Interviewer: The target is phosphoribosyl-dephospho-CoA transferase from Thiomonas sp. X19.

Target sequence: MPAIQALAAVERAWSAWPGLRWGPGGSVGFELASGLASVGNDSDLDLVVLLDRAIPRSEAHTLWKQLPHQGPARMDVQLQTPAGAVALSEYAMGAGSVMLRSANGARLTRDPWAEAPRAEVA

Starting minibinder sequence: LEEEIRIHLKRFKNLQVLYNKSKKEKDKEAFVEFKKVFNPLYKQAKYYAKTDSKKAEEVIKQMGKHVDKMADAMEKSQQ

Predicted starting complex, target first:
């Protein structure tokens, strides 16, 4: 399956980041956790990176560039912060405000890690 | 090149949802202007991605800048 082949490539690409906490989500994560087949040929690879402390956008850009973008599956990578989820590609490629998605919905922030957990917009 | 274009289109569409929810007239006016700029850039990027990669990179950079402006304007409007 393309999404599972992409996961193996990501493990190789990010092996240089020994402290990086990440893993698959979505259908790939469900299949690995449950043992039930759920990954199809058209499945994207969803990845989650756990970041409770900020990283510079330059480091996010390096992480994004190291991914196997020419590989067999599209990848969606989310940075999980205490305040919510931010797309890695958006944080890495943009210079302004980014979309922060939480249980309270989506909002925009220049710094996801400056937001309080389960945050209200100031 | 194509992945970068897709990312900026997704950013634009996500912001469009927020602009559509706004009740502020200035946000509605701003969205119309952003759309007038973004749509031609998107078409140009798709064309040049197949024909002239250096030109495509320049256009993609402009797409990103305009989406950044769109995001910053919405954030300021929500404050």
């Amino acid at each position: 399956m393309p999404a599972i082949q992409a996961l193996a490539a990501v493990e190789r690409a990010w092996s240089a980041w020994p402290g990086l906490r990440w893993g698959p989500g979505g259908s790939v994560g469900f299949e690995l956790a449950s043992g039930l087949a759920s990954v199809g040929n058209d499945s994207d690879l969803d990845l989650v990176v756990l970041l409770d402390r900020a990283i510079p956008r330059s480091e996010a850009h390096t992480l994004w560039k190291q991914l196997p973008h020419q590989g067999p599956a599209r990848m969606d990578v989310q940075l999980q912060t205490p305040a919510g989820a931010v797309a890695l590609s958006e944080y890495a490629m943009g210079a302004g405000s980014v979309m922060l998605r939480s249980a309270n919905g989506a909002r925009l922030t220049r710094d996801p890690w400056a937001e309080a957990p389960r945050a209200e917009v100031a | 090149l194509e992945e970068e274009i897709r990312i900026h289109l997704k950013r634009f569409k996500n912001l469009q949802v927020l602009y559509n929810k706004s009740k502020k007239e200035k946000d509605k006016e701003a969205f119309v202007e952003f759309k007038k700029v973004f749509n031609p850039l998107y078409k140009q990027a798709k064309y040049y991605a197949k024909t002239d990669s250096k030109k495509a990179e320049e256009v993609i950079k402009q797409m990103g800048k305009h989406v950044d402006k769109m995001a910053d304007a919405m954030e300021k409007s929500q404050q």

Designer: All structures and binding effects here are computed, so confirming them would take experiments.

Interviewer: The first mutant changes the binder's aspartate 68 to arginine. What happens?

Designer: Asp68, in helix 3, rests against the target's loop at Gly94 and Ala95, hydrogen-bonding to the Ala95 backbone. The mutant ranks worse than the starting design, our reference. It has no reliable predicted pose, perhaps because a long, positive side chain suits that loop poorly.

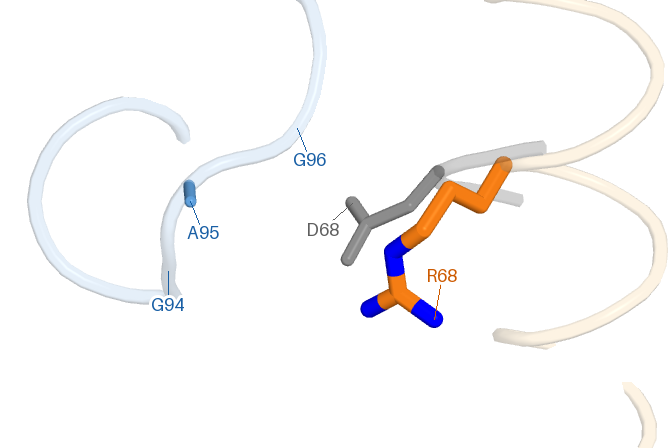
Aspartate 68 to arginine, with the old side chain gray, the new one orange, and target Gly94, Ala95 and Gly96 blue. Dashes in these pictures mark polar contacts in a single prediction; only those that persist from model to model count as bonds in the text.

Interviewer: What about isoleucine 7 to arginine with aspartate 68 to phenylalanine?

Designer: Ile7, in helix 1, touches target Trp64, Ser89 and Met93, while Asp68 holds the loop. This pair underperforms in silico and cannot be placed with confidence. Either charge on a greasy patch or a lost hydrogen bond could be responsible.

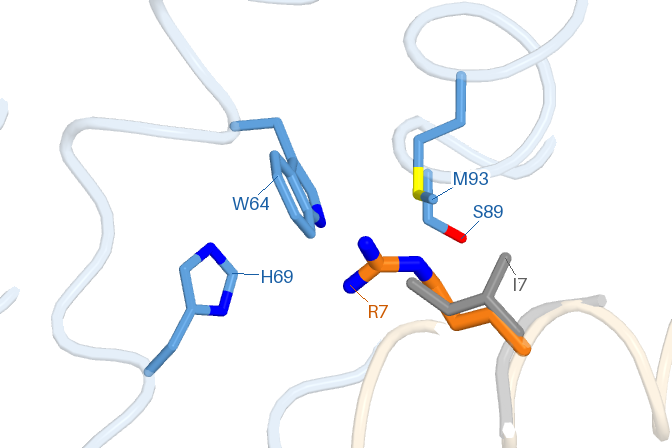
Isoleucine 7 to arginine, overlaid on the reference pose near target Trp64, His69, Ser89 and Met93.

Interviewer: And glutamate 4 to arginine with methionine 74 to isoleucine?

Designer: Glu4, in helix 1, meets target Trp64 and Met93; Met74, in helix 3, meets target Leu108. The mutant ranks worse. Without a trustworthy pose, neither mutation can be singled out.

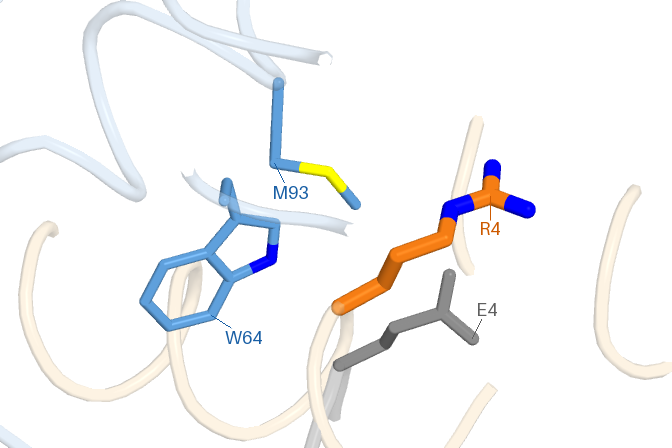
Glutamate 4 to arginine beside target Trp64 and Met93.

Interviewer: How about leucine 1 to glycine with glutamate 75 to histidine?

Designer: Leu1 has no lasting target contact. Glu75, in helix 3, touches target Ser97, Leu108 and Thr109, hydrogen-bonding to Ser97 and the Arg110 backbone. This mutant ranks far better and becomes the reference. Gly1 stays off the interface, while His75 lies against target Ser97, Leu108 and Arg110. Its ring may fit that surface better, though both mutations could contribute.

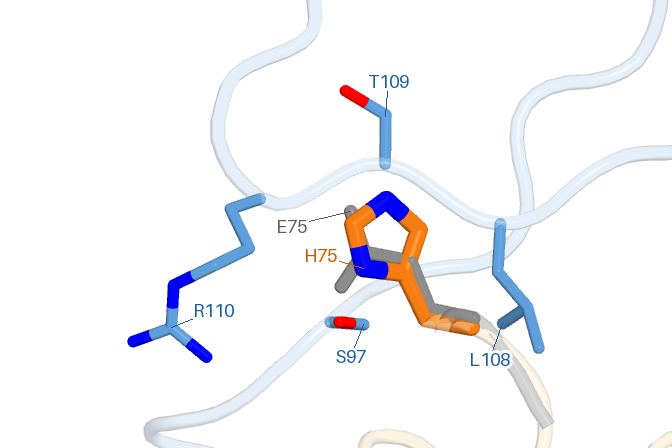
Glutamate 75 to histidine among target Ser97, Leu108, Thr109 and Arg110.

Interviewer: What does alanine 49 to valine do?

Designer: Ala49 sits in helix 2, away from the target. The ranking is essentially unchanged, so alanine stays. Valine is also out of reach, which probably explains it.

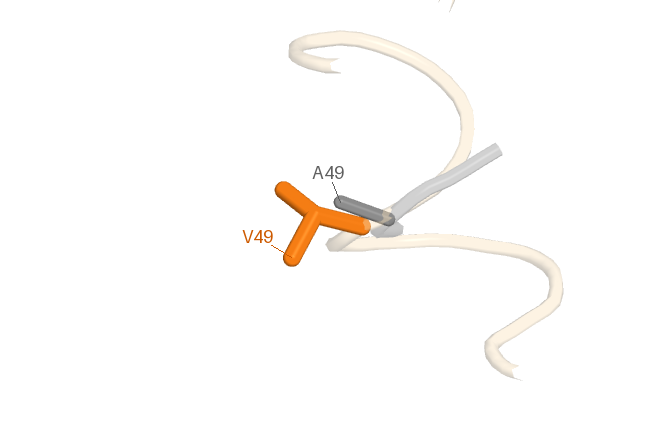
Alanine 49 to valine, with no target residue close enough to draw.

Interviewer: And methionine 74 to lysine?

Designer: Met74 leans on target Leu108. The mutant underperforms badly in silico. Lysine still reaches that leucine, but putting a charge in a hydrophobic contact is probably costly.

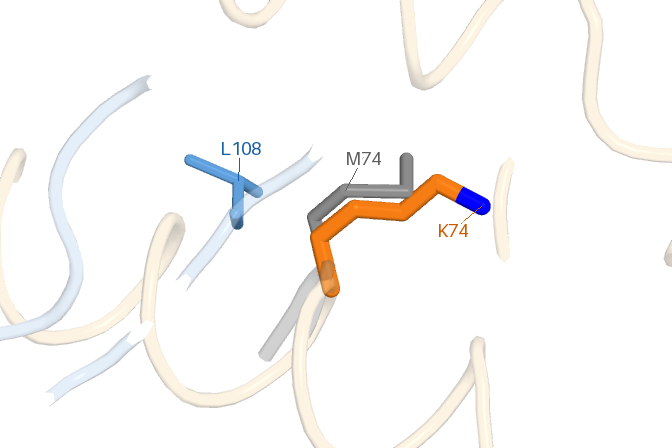
Methionine 74 to lysine beside target Leu108.

Interviewer: What about aspartate 68 to serine with histidine 75 to glutamate?

Designer: Asp68 follows the target loop from Gly94 to Gly96, and His75 touches target Ser97, Leu108 and Arg110. Together these mutations rank far worse. Ser68 loses the loop, and binder Ala71 leaves target Ser97. Glu75 forms hydrogen bonds and a salt bridge to target Arg110, which apparently cannot compensate.

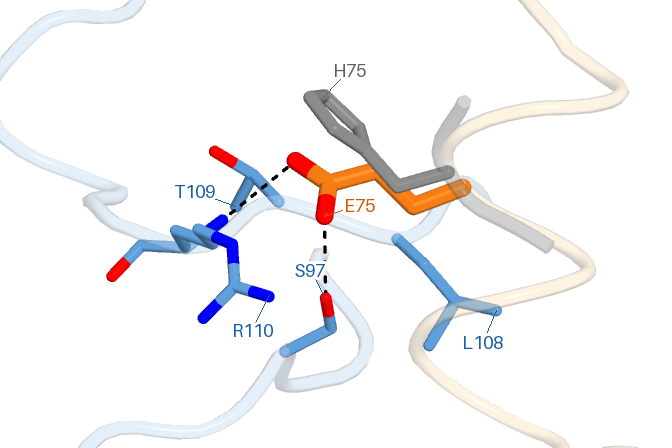
Histidine 75 to glutamate among target Ser97, Leu108, Thr109 and Arg110.

Interviewer: How does lysine 76 to glutamate fare?

Designer: Lys76, in helix 3, makes no consistent target contact. The mutant outperforms the reference in silico and replaces it. Glu76 makes none either, but neighboring His75 now also touches target Thr109. A negative charge near target Arg110 might help at a distance.

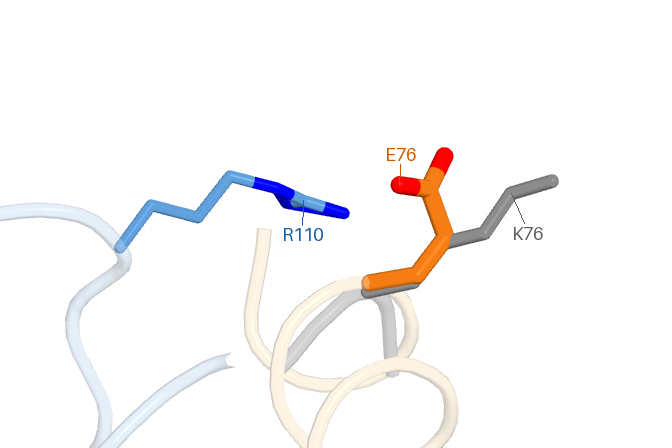
Lysine 76 to glutamate near target Arg110.

Interviewer: And asparagine 14 to glutamine with glutamate 76 to histidine?

Designer: Asn14, in helix 1, grazes target Met99 and Arg101; Glu76 has no firm partner. The pair ranks worse. Gln14 only skims the target, His76 stays unengaged, and His75 loses target Thr109. Removing the negative charge may matter, but its effect isn't isolated.

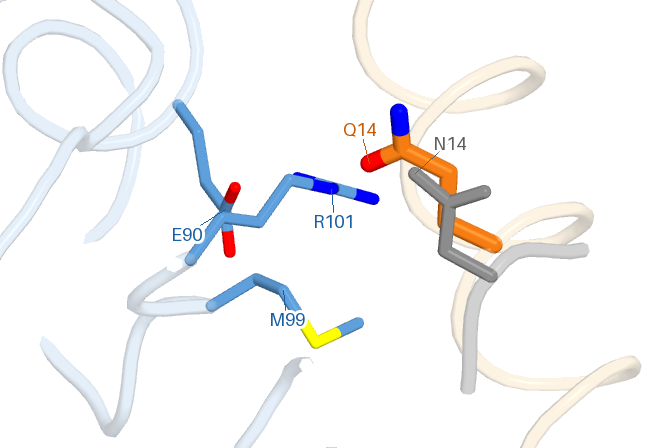
Asparagine 14 to glutamine near target Glu90, Met99 and Arg101.

Interviewer: What about asparagine 14 to aspartate?

Designer: Starting from the same faint contacts with target Met99 and Arg101, this mutant ranks about level and isn't kept. Asp14 gains a salt bridge to that arginine, possibly offset by the cost of shedding water.

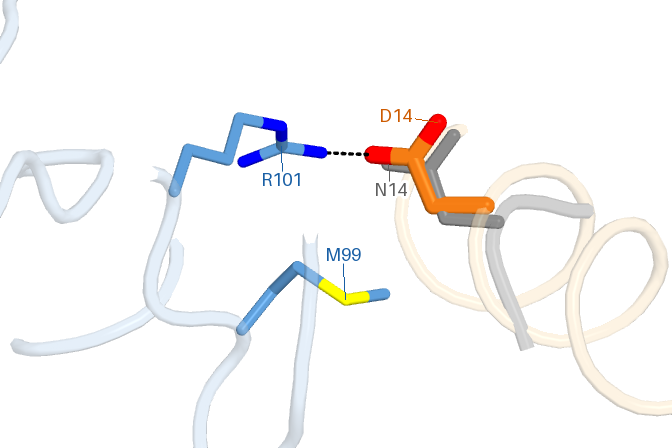
Asparagine 14 to aspartate near target Met99 and Arg101.

Interviewer: What happens with aspartate 68 to leucine?

Designer: In this reference, Asp68 hydrogen-bonds to the backbone of target Ala95 and Gly96. Leucine underperforms in silico. It loses the loop, even as binder Arg6 and Lys10 gain salt bridges to target Asp76. Leucine is similarly shaped but nonpolar, suggesting that the hydrogen bonds matter.

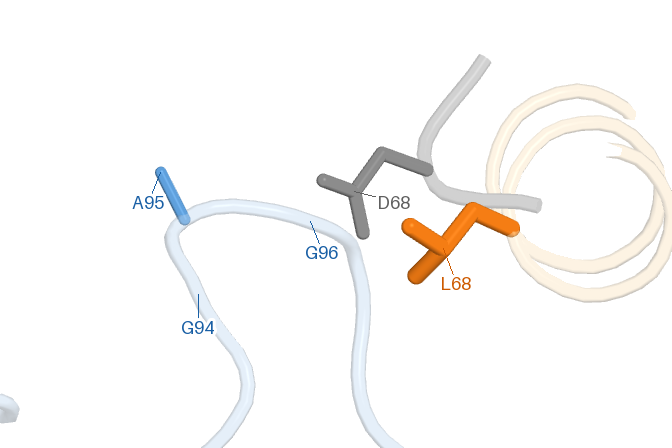
Aspartate 68 to leucine beside target Gly94, Ala95 and Gly96.

Interviewer: And isoleucine 7 to methionine with aspartate 68 to leucine?

Designer: Ile7 nestles against target Trp64, Ser89 and Met93, while Asp68 grips the loop. The result ranks far worse. Met7 loses target Trp64, and Leu68 touches target Gly96 without hydrogen bonding. Since Leu68 alone costs less, methionine probably adds to the damage.

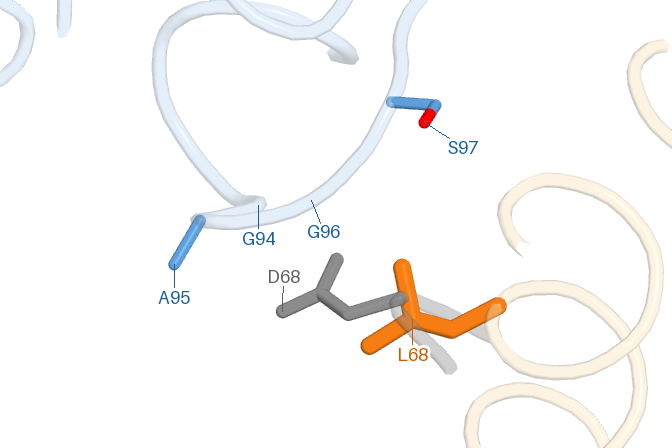
Aspartate 68 to leucine beside target Gly94, Ala95, Gly96 and Ser97.

Interviewer: How about isoleucine 7 to leucine with aspartate 68 to glutamate?

Designer: The original residues again hold the target's Trp64 patch and Ala95 loop. This pair underperforms by a wide margin in silico. Leu7 loses the tryptophan, and Glu68 merely brushes the loop. Both retain their chemical character, so shape and length seem important, though their shares are unclear.

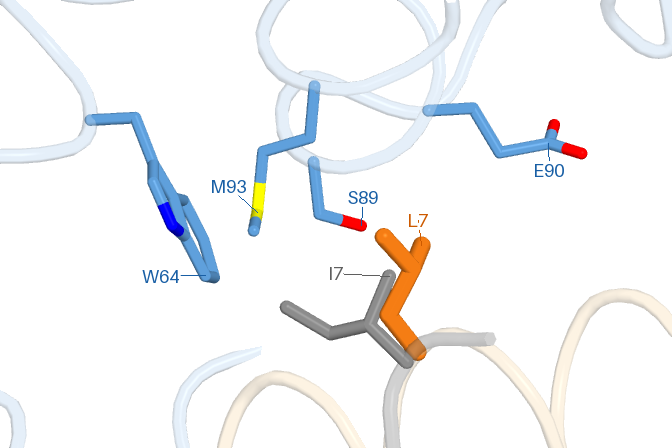
Isoleucine 7 to leucine among target Trp64, Ser89, Glu90 and Met93.

Interviewer: And isoleucine 7 to tyrosine?

Designer: Ile7 occupies the patch formed by target Trp64, Ser89 and Met93. Tyrosine ranks far worse. No dependable pose emerges, and the large ring may simply not fit.

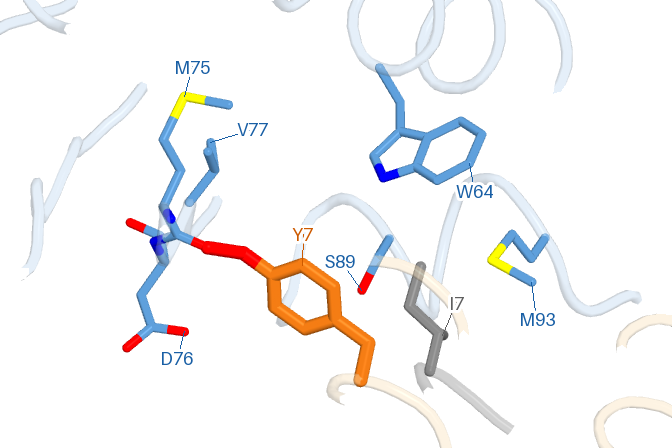
Isoleucine 7 to tyrosine among target residues including Trp64, Ser89 and Met93.

Interviewer: What does glutamate 4 to aspartate do?

Designer: Glu4 lies against target Trp64 and Met93. The mutant roughly ties with the reference, which stays. Asp4 trades the tryptophan contact for a salt bridge to target Lys65, plausibly an even exchange.

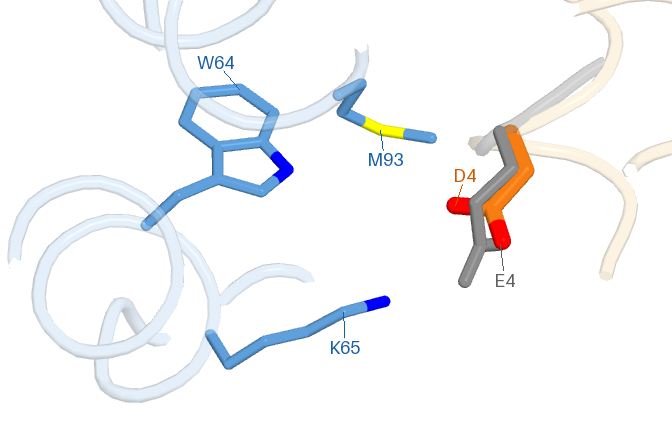
Glutamate 4 to aspartate near target Trp64, Lys65 and Met93.

Interviewer: What about histidine 75 to glutamate alone?

Designer: His75 spans target Ser97, Leu108, Thr109 and Arg110. The reversal ranks worse. Glu75 hydrogen-bonds to the serine but loses the arginine. This isolates a benefit of histidine, probably its ring's fit, since glutamate also appears in lower-ranked designs where it does reach that arginine.

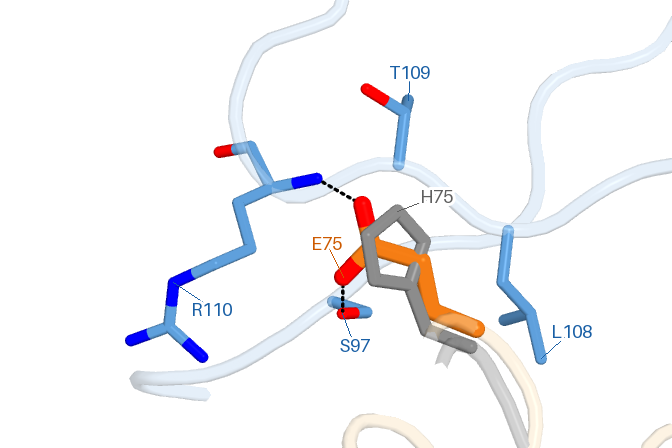
Histidine 75 to glutamate beside target Ser97, Leu108, Thr109 and Arg110.

Interviewer: And glutamate 33 to lysine with histidine 75 to glutamate?

Designer: Glu33, in helix 2, is off the interface, and His75 covers the same target surface around Ser97. The combination underperforms in silico. Lys33 stays uninvolved and Glu75 makes the contacts it makes alone, so losing histidine probably accounts for the drop.

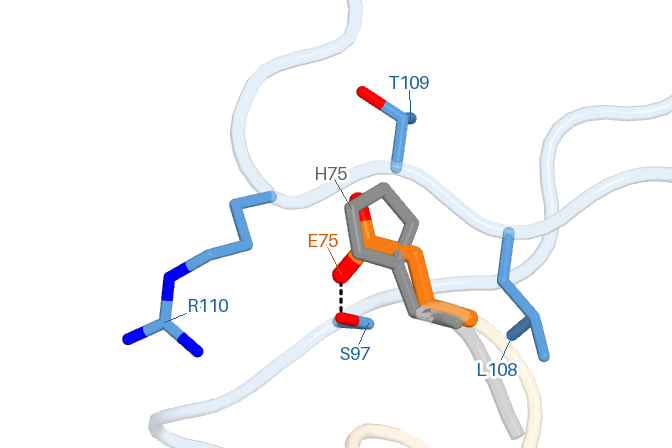
Histidine 75 to glutamate with target Ser97, Leu108, Thr109 and Arg110.

Interviewer: How does arginine 11 to glutamate fare?

Designer: Arg11, in helix 1, rests against target Glu90. The mutant ranks far worse. Glu11 instead meets target Gly94 and Ala95, binder Glu4 and Ile7 lose target Trp64, and binder Leu15 loses target Leu108. Repulsion from target Glu90 may displace the helix.

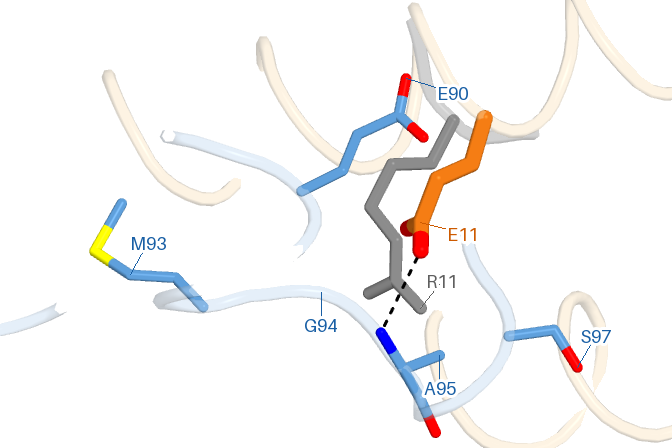
Arginine 11 to glutamate near target Glu90, Met93, Gly94, Ala95 and Ser97.

Interviewer: Which design comes out on top?

Designer: The one carrying leucine 1 to glycine, glutamate 75 to histidine and lysine 76 to glutamate. It ranks far better than the start, with a confidently predicted interface.

Final sequence: GEEEIRIHLKRFKNLQVLYNKSKKEKDKEAFVEFKKVFNPLYKQAKYYAKTDSKKAEEVIKQMGKHVDKMADAMHESQQ

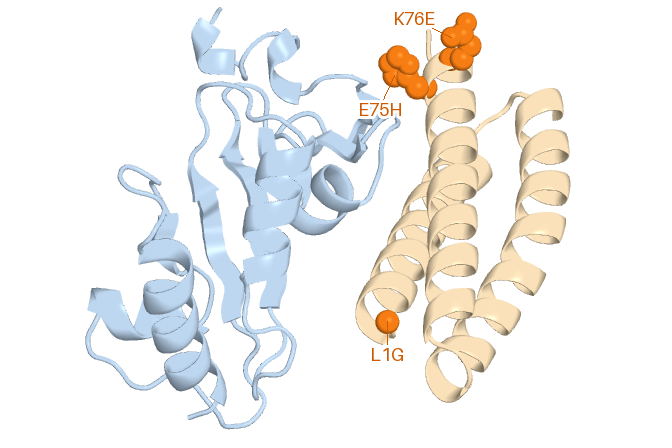
The final complex, with the target pale blue, the binder pale orange and side chains that differ from the start as orange spheres.

Interviewer: So what does this target want from a binder?

Designer: On binder helix 1, the predictions favor compact, branched Ile7 against target Trp64 and Met93, and positive Arg11 beside target Glu90. On helix 3, they favor short, hydrogen-bonding Asp68 at the target's Ala95 loop, hydrophobic Met74 on target Leu108, His75 between target Ser97 and Arg110, and acidic Glu76 nearby. Binder Leu15, Leu18, Ala71 and Asp72 also line the modelled interface, though no mutant tests them.

Binder positions 4 and 14 tolerate aspartate, but an added salt bridge doesn't guarantee stronger predicted binding. The predictions argue against a bulky ring at 7, negative charge at 11, lysine at 74, glutamate at 75, and giving up aspartate at 68.